Side-chain changes in a nanobody against asparagine synthetase B

The target was asparagine synthetase B from Bacteroidota, possibly a single domain of it: MKTKALLLLMLVTFIGYGQKSPAETAEGTVDGVHITIDYGSPRVNGRTIYGNLVPYGKIWRAGANKNTTIKFDKEVSIEGKKIPAGKYGFFIIPNENGSWTAIFNKKNDGWGAYDYKESDDALRLDVEAHNTDENKEELMFKVTEDAIKFAWADKYLKLKLK

The starting nanobody, numbered sequentially like the target, was: QVQLVESGGGLVQPGGSLRLSCAASGFTFSDHYMTWVRQAPGKGPEWIAVIADDGKTYRTDSTKGRFTISRDNAKNTLYLQMTSLKPEDTALYYCAKLGQISDGIEYRGPGTQVTVSS

Computed backbone of the complex, before any changes:
Amino acid sequence: MKTKALLLLMLVTFIGYGQKSPAETAEGTVDGVHITIDYGSPRVNGRTIYGNLVPYGKIWRAGANKNTTIKFDKEVSIEGKKIPAGKYGFFIIPNENGSWTAIFNKKNDGWGAYDYKESDDALRLDVEAHNTDENKEELMFKVTEDAIKFAWADKYLKLKLK
Amino acid sequence: QVQLVESGGGLVQPGGSLRLSCAASGFTFSDHYMTWVRQAPGKGPEWIAVIADDGKTYRTDSTKGRFTISRDNAKNTLYLQMTSLKPEDTALYYCAKLGQISDGIEYRGPGTQVTVSS
């Protein structure tokens, strides 16, 4: 029984010491536009996310630590609206009514909302937040053939590109 | 548990300088953004500066560059160097641990009093 108890203790120890919000990069190409998303990937870790850790109605970095950035190497259309080539700070305003705001801000090197000014927004989009079918423990961005996808906890967003 | 302990405040004449320190414990200091906030009598809290885990800094315009935030991750210590002090800088100064995910202050210390007076 000591061997089983030791293994269980080591597993708990590693889980506790190894958890932080790793920096991640998601990349892809949509209609010849190369897209790079740099972000921190927090874990749910048994917490209530939307409405608690991430309040409704407040601007949020959509990640952890340094602000999430999305870079386009050419002009692109997102939900039918054009945005120039560039690197943008990406933010989300969660909303309890299910209509969330996705924001691309010209200030791309901040930490949370301290550097955010609405006057620096290049694009604001109202998008539907969908329920995930399973808890998404790790916050994740993906660039698909036609969209940027965001998922964490019980919600996901899809930003359609043209 | 998280502890933040400020020191270095006191009485100083106009034009003087002070260096505030904040000793941190109970969390992995090097993984977190830290901030200095001040609160003058009868006023709401005012953020002064933020420092990222990698040392990048952000400062409020209201201090006109007279205050510099810094950190020593090896000593788990946050600093605020204040120069050209004015009577309007009189306030309680406290350091705070910023949220890694949320934008709020997760924990703050009790503060250290700075009084700028002849």

Every structure described here, and every gain, loss or tie in binding, was computed rather than measured.

The first change, p.Asp31Leu in CDR1, was expected to leave binding about as it was. The binder's Asp31 had no consistent contact with the target, and the leucine mutant could not be placed reliably. The starting design remained the parent, the design on which further mutants were built.

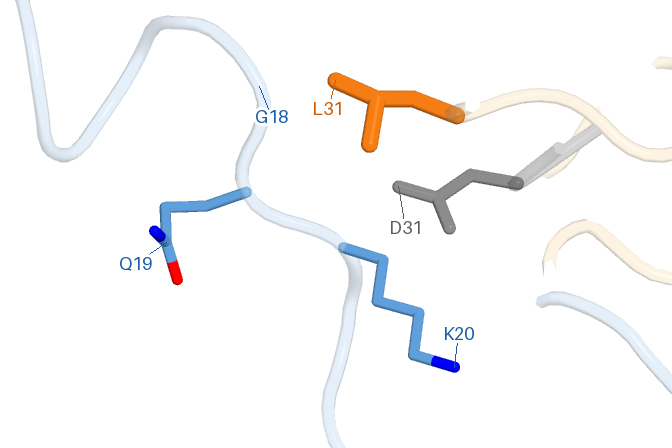
The p.Asp31Leu change, with the old side chain gray, the new one orange, and target Gly18, Gln19 and Lys20 blue. Only one of the repeated predictions is pictured each time, with dashes for its possible hydrogen bonds; only those that persist from model to model count as bonds in the text.

When p.Asp54Tyr, p.Gly99Ile and p.Asp103Met were introduced together, the predicted complex was weaker. In the parent, Asp54 had no regular partner, but the Gly99 backbone hydrogen-bonded to target Arg61, with which Asp103 formed a salt bridge. Methionine cannot make that bridge, though with an uncertain pose and simultaneous changes the cause stayed open. The parent was kept.

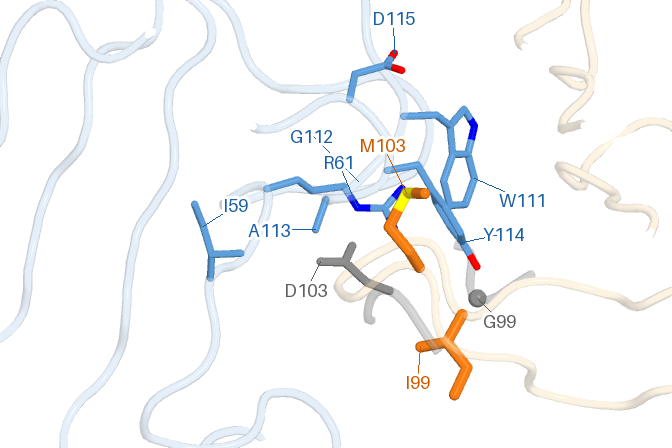
The p.Asp103Met and p.Gly99Ile changes, laid onto the parent's pose near target Arg61, Gly112 and Ala113.

Versus the parent, the p.Tyr33Phe mutant was predicted to be an about equally good binder. Either ring rested against target Trp111, suggesting that the hydroxyl added little in this arrangement. Tyrosine stayed.

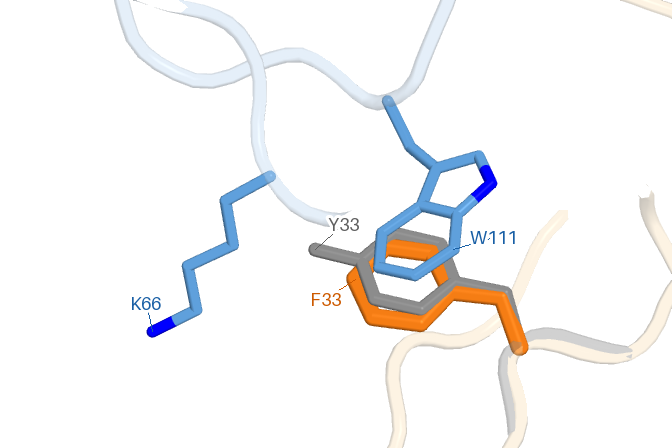
The p.Tyr33Phe change near target Lys66 and Trp111, with the parent laid onto the new pose.

Given p.His32Tyr and p.Lys56Arg, modelled binding rose, and this mutant became the parent. Neither residue at binder position 32 touched the target consistently, and Arg56 came close to another positive charge, target Lys66. Those contacts did not explain the gain, although a new hydrogen bond from the binder's Gly104 backbone to target Tyr114 may have contributed.

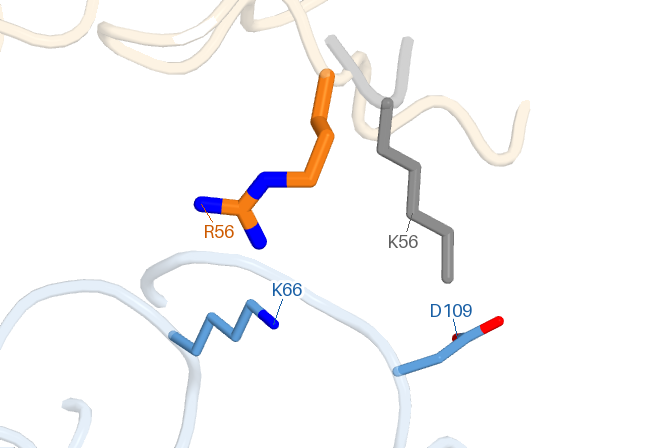
The p.Lys56Arg change with target Lys66 and Asp109.

The p.Asp103Gln mutant's affinity was estimated to be lower than the parent's, and it was set aside. Asp103, in CDR3, had paired with target Arg61 and hydrogen-bonded to the backbone of target Arg61 and Ala113. Neutral glutamine presumably gave up the salt bridge without compensation, but its placement was uncertain.

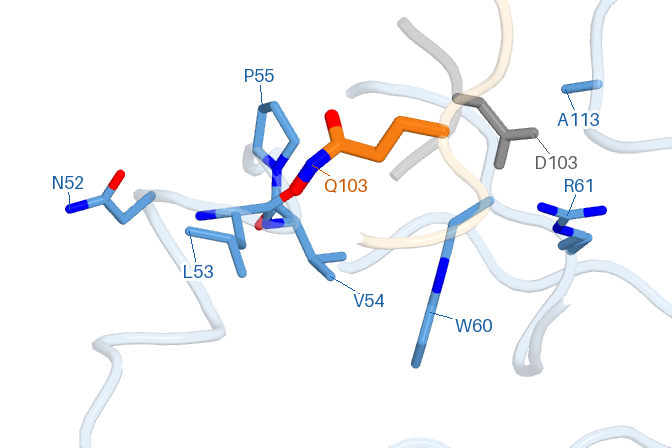
The p.Asp103Gln change with target Trp60, Arg61 and Ala113.

Together, p.Tyr58Arg and p.Asp103Phe likely made the nanobody a looser binder than the parent, by prediction. The pair removed the salt bridge to target Arg61 and a CDR2 ring that had grazed target Asp109 and Trp111. No dependable pose emerged, and the parent stood.

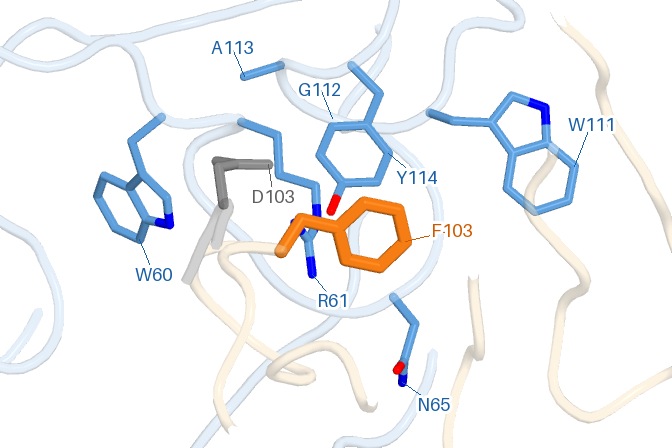
The p.Asp103Phe change in the double mutant, with target Arg61, Asn65 and Trp111.

On its own, p.Asp103Phe was expected to improve binding, and it was carried forward. The ring lay against target Arg61, Asn65, Trp111 and Gly112, so broad packing apparently outweighed the lost polar bonds. The binder's Tyr33 moved from target Trp111 to Asn65 and the Lys66 backbone, while framework Trp47 met target Trp111. The comparison also implicated p.Tyr58Arg in the preceding loss.

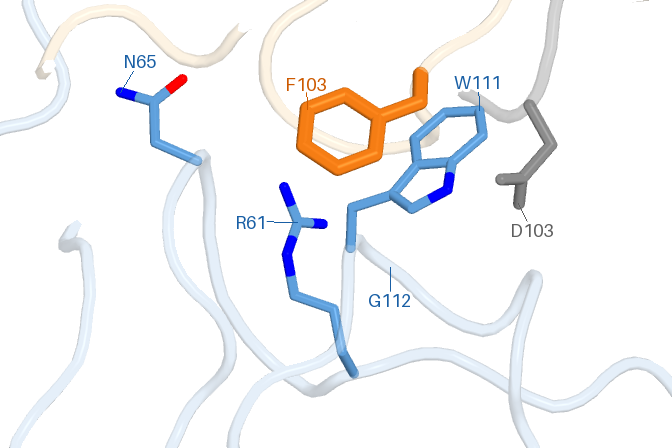
The p.Asp103Phe change near target Arg61, Asn65, Trp111 and Gly112, with the parent laid onto the new pose.

When p.Tyr58Val was introduced, the modelled complex was much weaker. The binder's Tyr58 had by now settled against target Gly110 and Trp111, whereas valine reached only Trp111, and framework Trp47 lost its hold on that tryptophan. A short, branched side chain probably could not replace the flat ring. Tyrosine was retained.

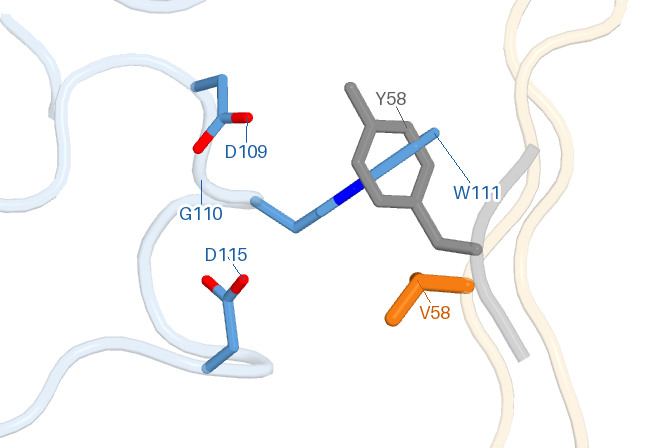
The p.Tyr58Val change with target Gly110 and Trp111.

Against the parent, the p.Tyr32Met mutant was predicted to be by far the weaker binder, and it was dropped. The binder's Tyr32 had no lasting target contact and the mutant had no trustworthy pose, so contacts offered no explanation. The ring may have supported the shape of the binding loops.

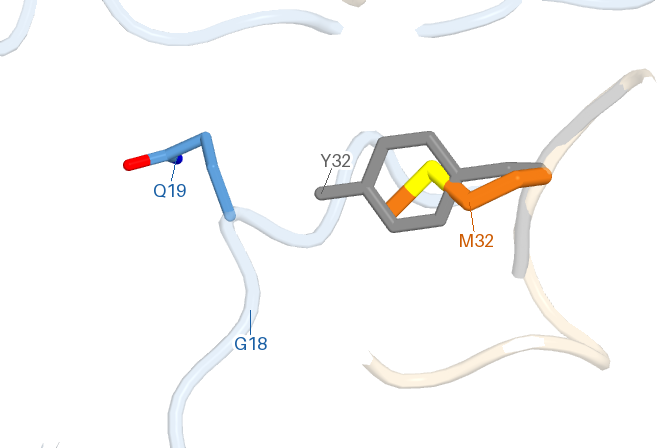
The p.Tyr32Met change, laid onto the parent's pose near target Gly18 and Gln19.

With p.Ile101Val, computed binding rose, giving a new parent. Both versions of this CDR3 residue nestled among target Pro42, Leu53, Trp60 and Trp152, with their backbone hydrogen-bonded to target Trp60 and Arg61. The unchanged contacts left the gain unexplained, though valine, one carbon smaller, may have fitted this hydrophobic pocket more easily.

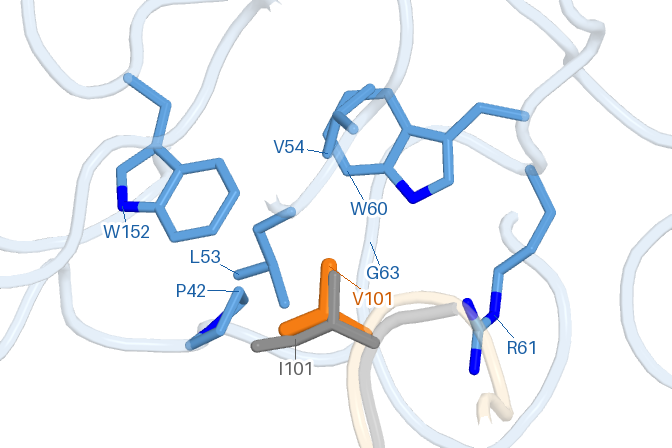
The p.Ile101Val change with target Pro42, Leu53, Trp60 and Trp152.

The p.Gln100Glu mutant's affinity was estimated to be far below the parent's. The binder's Gln100 had hydrogen-bonded to the side chain and backbone of target Ser21. Glutamate gained a salt bridge with target Arg47 but lost the Ser21 bonds, plausibly because a carboxylate cannot donate hydrogen bonds as an amide does. Glutamine was kept.

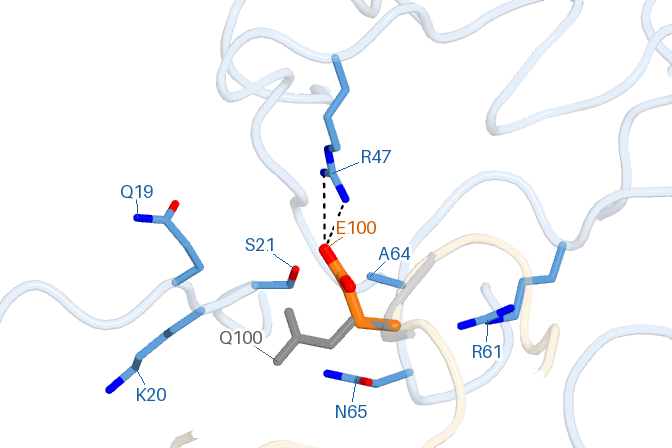
The p.Gln100Glu change with target Ser21, Arg47 and Asn65.

Combining p.Thr28Ile and p.Phe103Glu likely made a much looser binder than the parent in the modelling, and neither was adopted. Binder position 28 only brushed the target either way. Glu103 restored the salt bridge to target Arg61 but lacked the ring's contacts with target Asn65 and Trp111. That trade was a plausible cause, although neither change was tested alone.

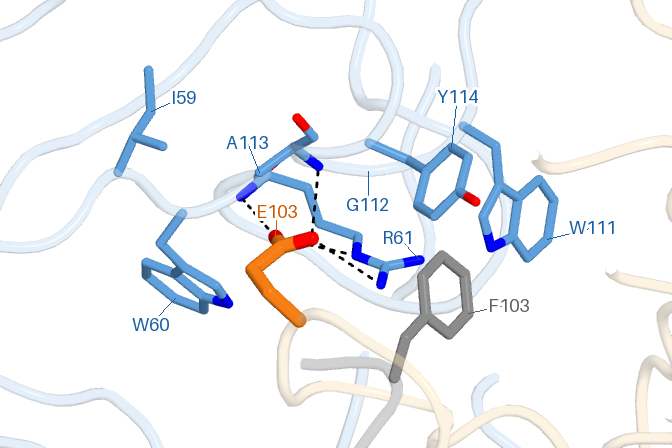
The p.Phe103Glu change with target Arg61, Trp111 and Ala113.

The set of p.Asp31Ala, p.Ser102Thr and p.Phe103Leu was expected to improve binding, and this mutant became the parent. The binder's Ala31 still touched target Lys20, while the salt bridge to that lysine passed from binder Asp31 to Asp53. Binder Ser102 had bonded to the backbone of target Leu53; now the backbones of Thr102 and Leu103 bonded to target Tyr114. Leucine also preserved the packing against target Trp111. No single change could be credited.

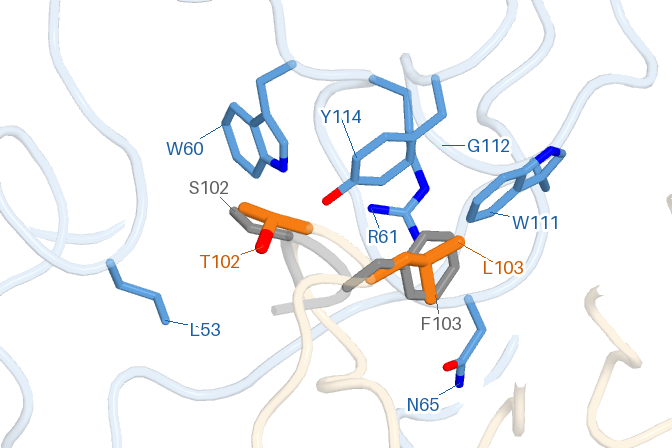
The p.Phe103Leu and p.Ser102Thr changes with target Leu53, Trp111 and Tyr114.

When p.Tyr33Phe and p.Thr102Ser were introduced, the predicted complex was weaker, so the parent stayed. The binder's Phe33 still lay against target Asn65 but had no hydroxyl for the target's Lys66 backbone, a bond Tyr33 had not been making when first replaced. Binder Ser102 lost the backbone bond to target Tyr114. Either loss could have mattered.

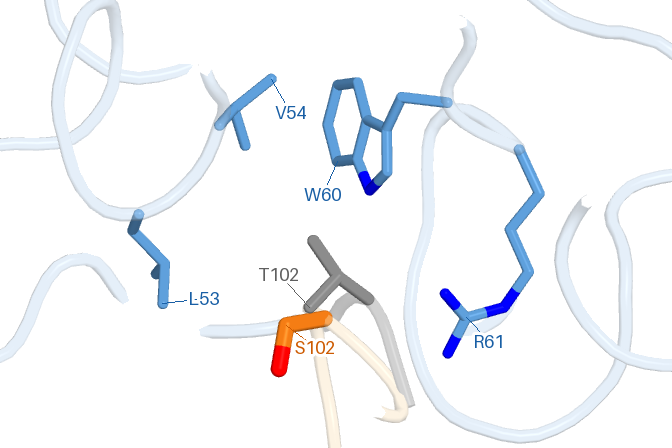
The p.Thr102Ser change with target Leu53, Trp60 and Arg61.

Compared with the parent, the p.Asp53Ile mutant was predicted to bind about equally well, and it was not taken up. This CDR2 residue exchanged its salt bridge with target Lys20 for packing against target Asn65. Meanwhile binder Arg56 left target Lys66 and paired with target Asp109, which may have offset the loss.

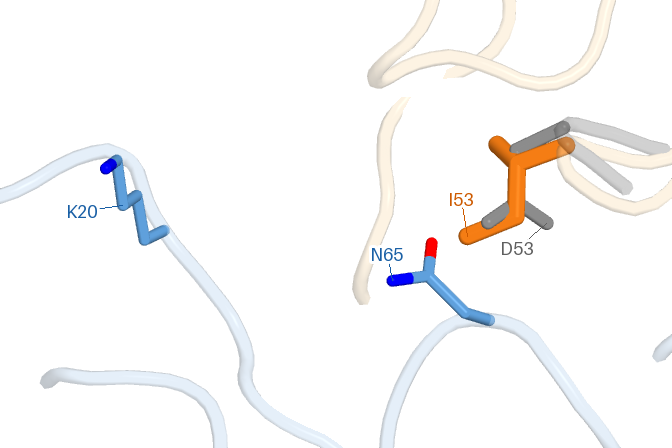
The p.Asp53Ile change with target Lys20 and Asn65.

Given p.Asp53Trp and p.Tyr58Met, computed binding dropped sharply, and the parent was kept. The binder's Trp53 touched target Lys20 and Asn65 without a salt bridge. Its Met58 reached target Trp111 and Asp115 but not Gly110, and binder Trp47 and Leu103 both came away from Trp111. Rearranged packing there may have been responsible, as with p.Tyr58Val, but the changes were not separated.

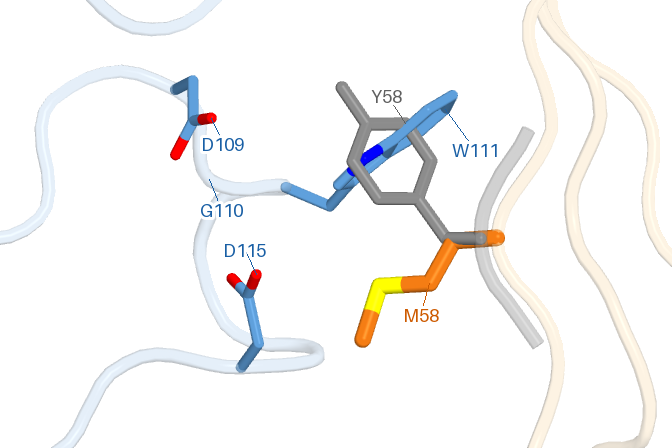
The p.Tyr58Met change with target Gly110, Trp111 and Asp115.

The best design of the series, predicted to bind far better than the start, carried p.Asp31Ala, p.His32Tyr, p.Lys56Arg, p.Ile101Val, p.Ser102Thr and p.Asp103Leu. Its interface was modelled with confidence, and its sequence was: QVQLVESGGGLVQPGGSLRLSCAASGFTFSAYYMTWVRQAPGKGPEWIAVIADDGRTYRTDSTKGRFTISRDNAKNTLYLQMTSLKPEDTALYYCAKLGQVTLGIEYRGPGTQVTVSS

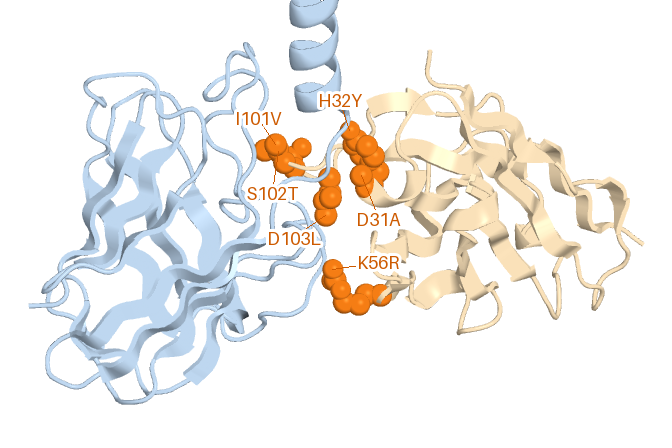
The whole final complex, with the target pale blue, the binder pale orange and side chains that differ from the start as orange spheres.

The predictions favored an interface carried largely by CDR3. At binder position 100 they preferred glutamine, whose amide bonded to target Ser21, and at 101 a compact valine for the pocket lined by target Pro42, Leu53, Trp60 and Trp152. At 103 they favored a hydrophobic side chain against target Trp111, either phenylalanine or, alongside binder Ala31 and Thr102, leucine. In that combination the CDR3 backbone also bonded to target Tyr114.

Outside CDR3, the predictions favored tyrosines on the binder: at 58 to cover target Gly110 and Trp111, at 32 for reasons the contacts did not reveal, and possibly at 33 to reach the target's Lys66 backbone. Binder position 53 accepted aspartate or isoleucine. The changes to avoid were valine or arginine at 58, methionine at 32, glutamate at 100, and glutamine or probably glutamate at 103. Mutants that gained a salt bridge in CDR3 while giving up existing packing or hydrogen bonds were predicted to bind much more weakly.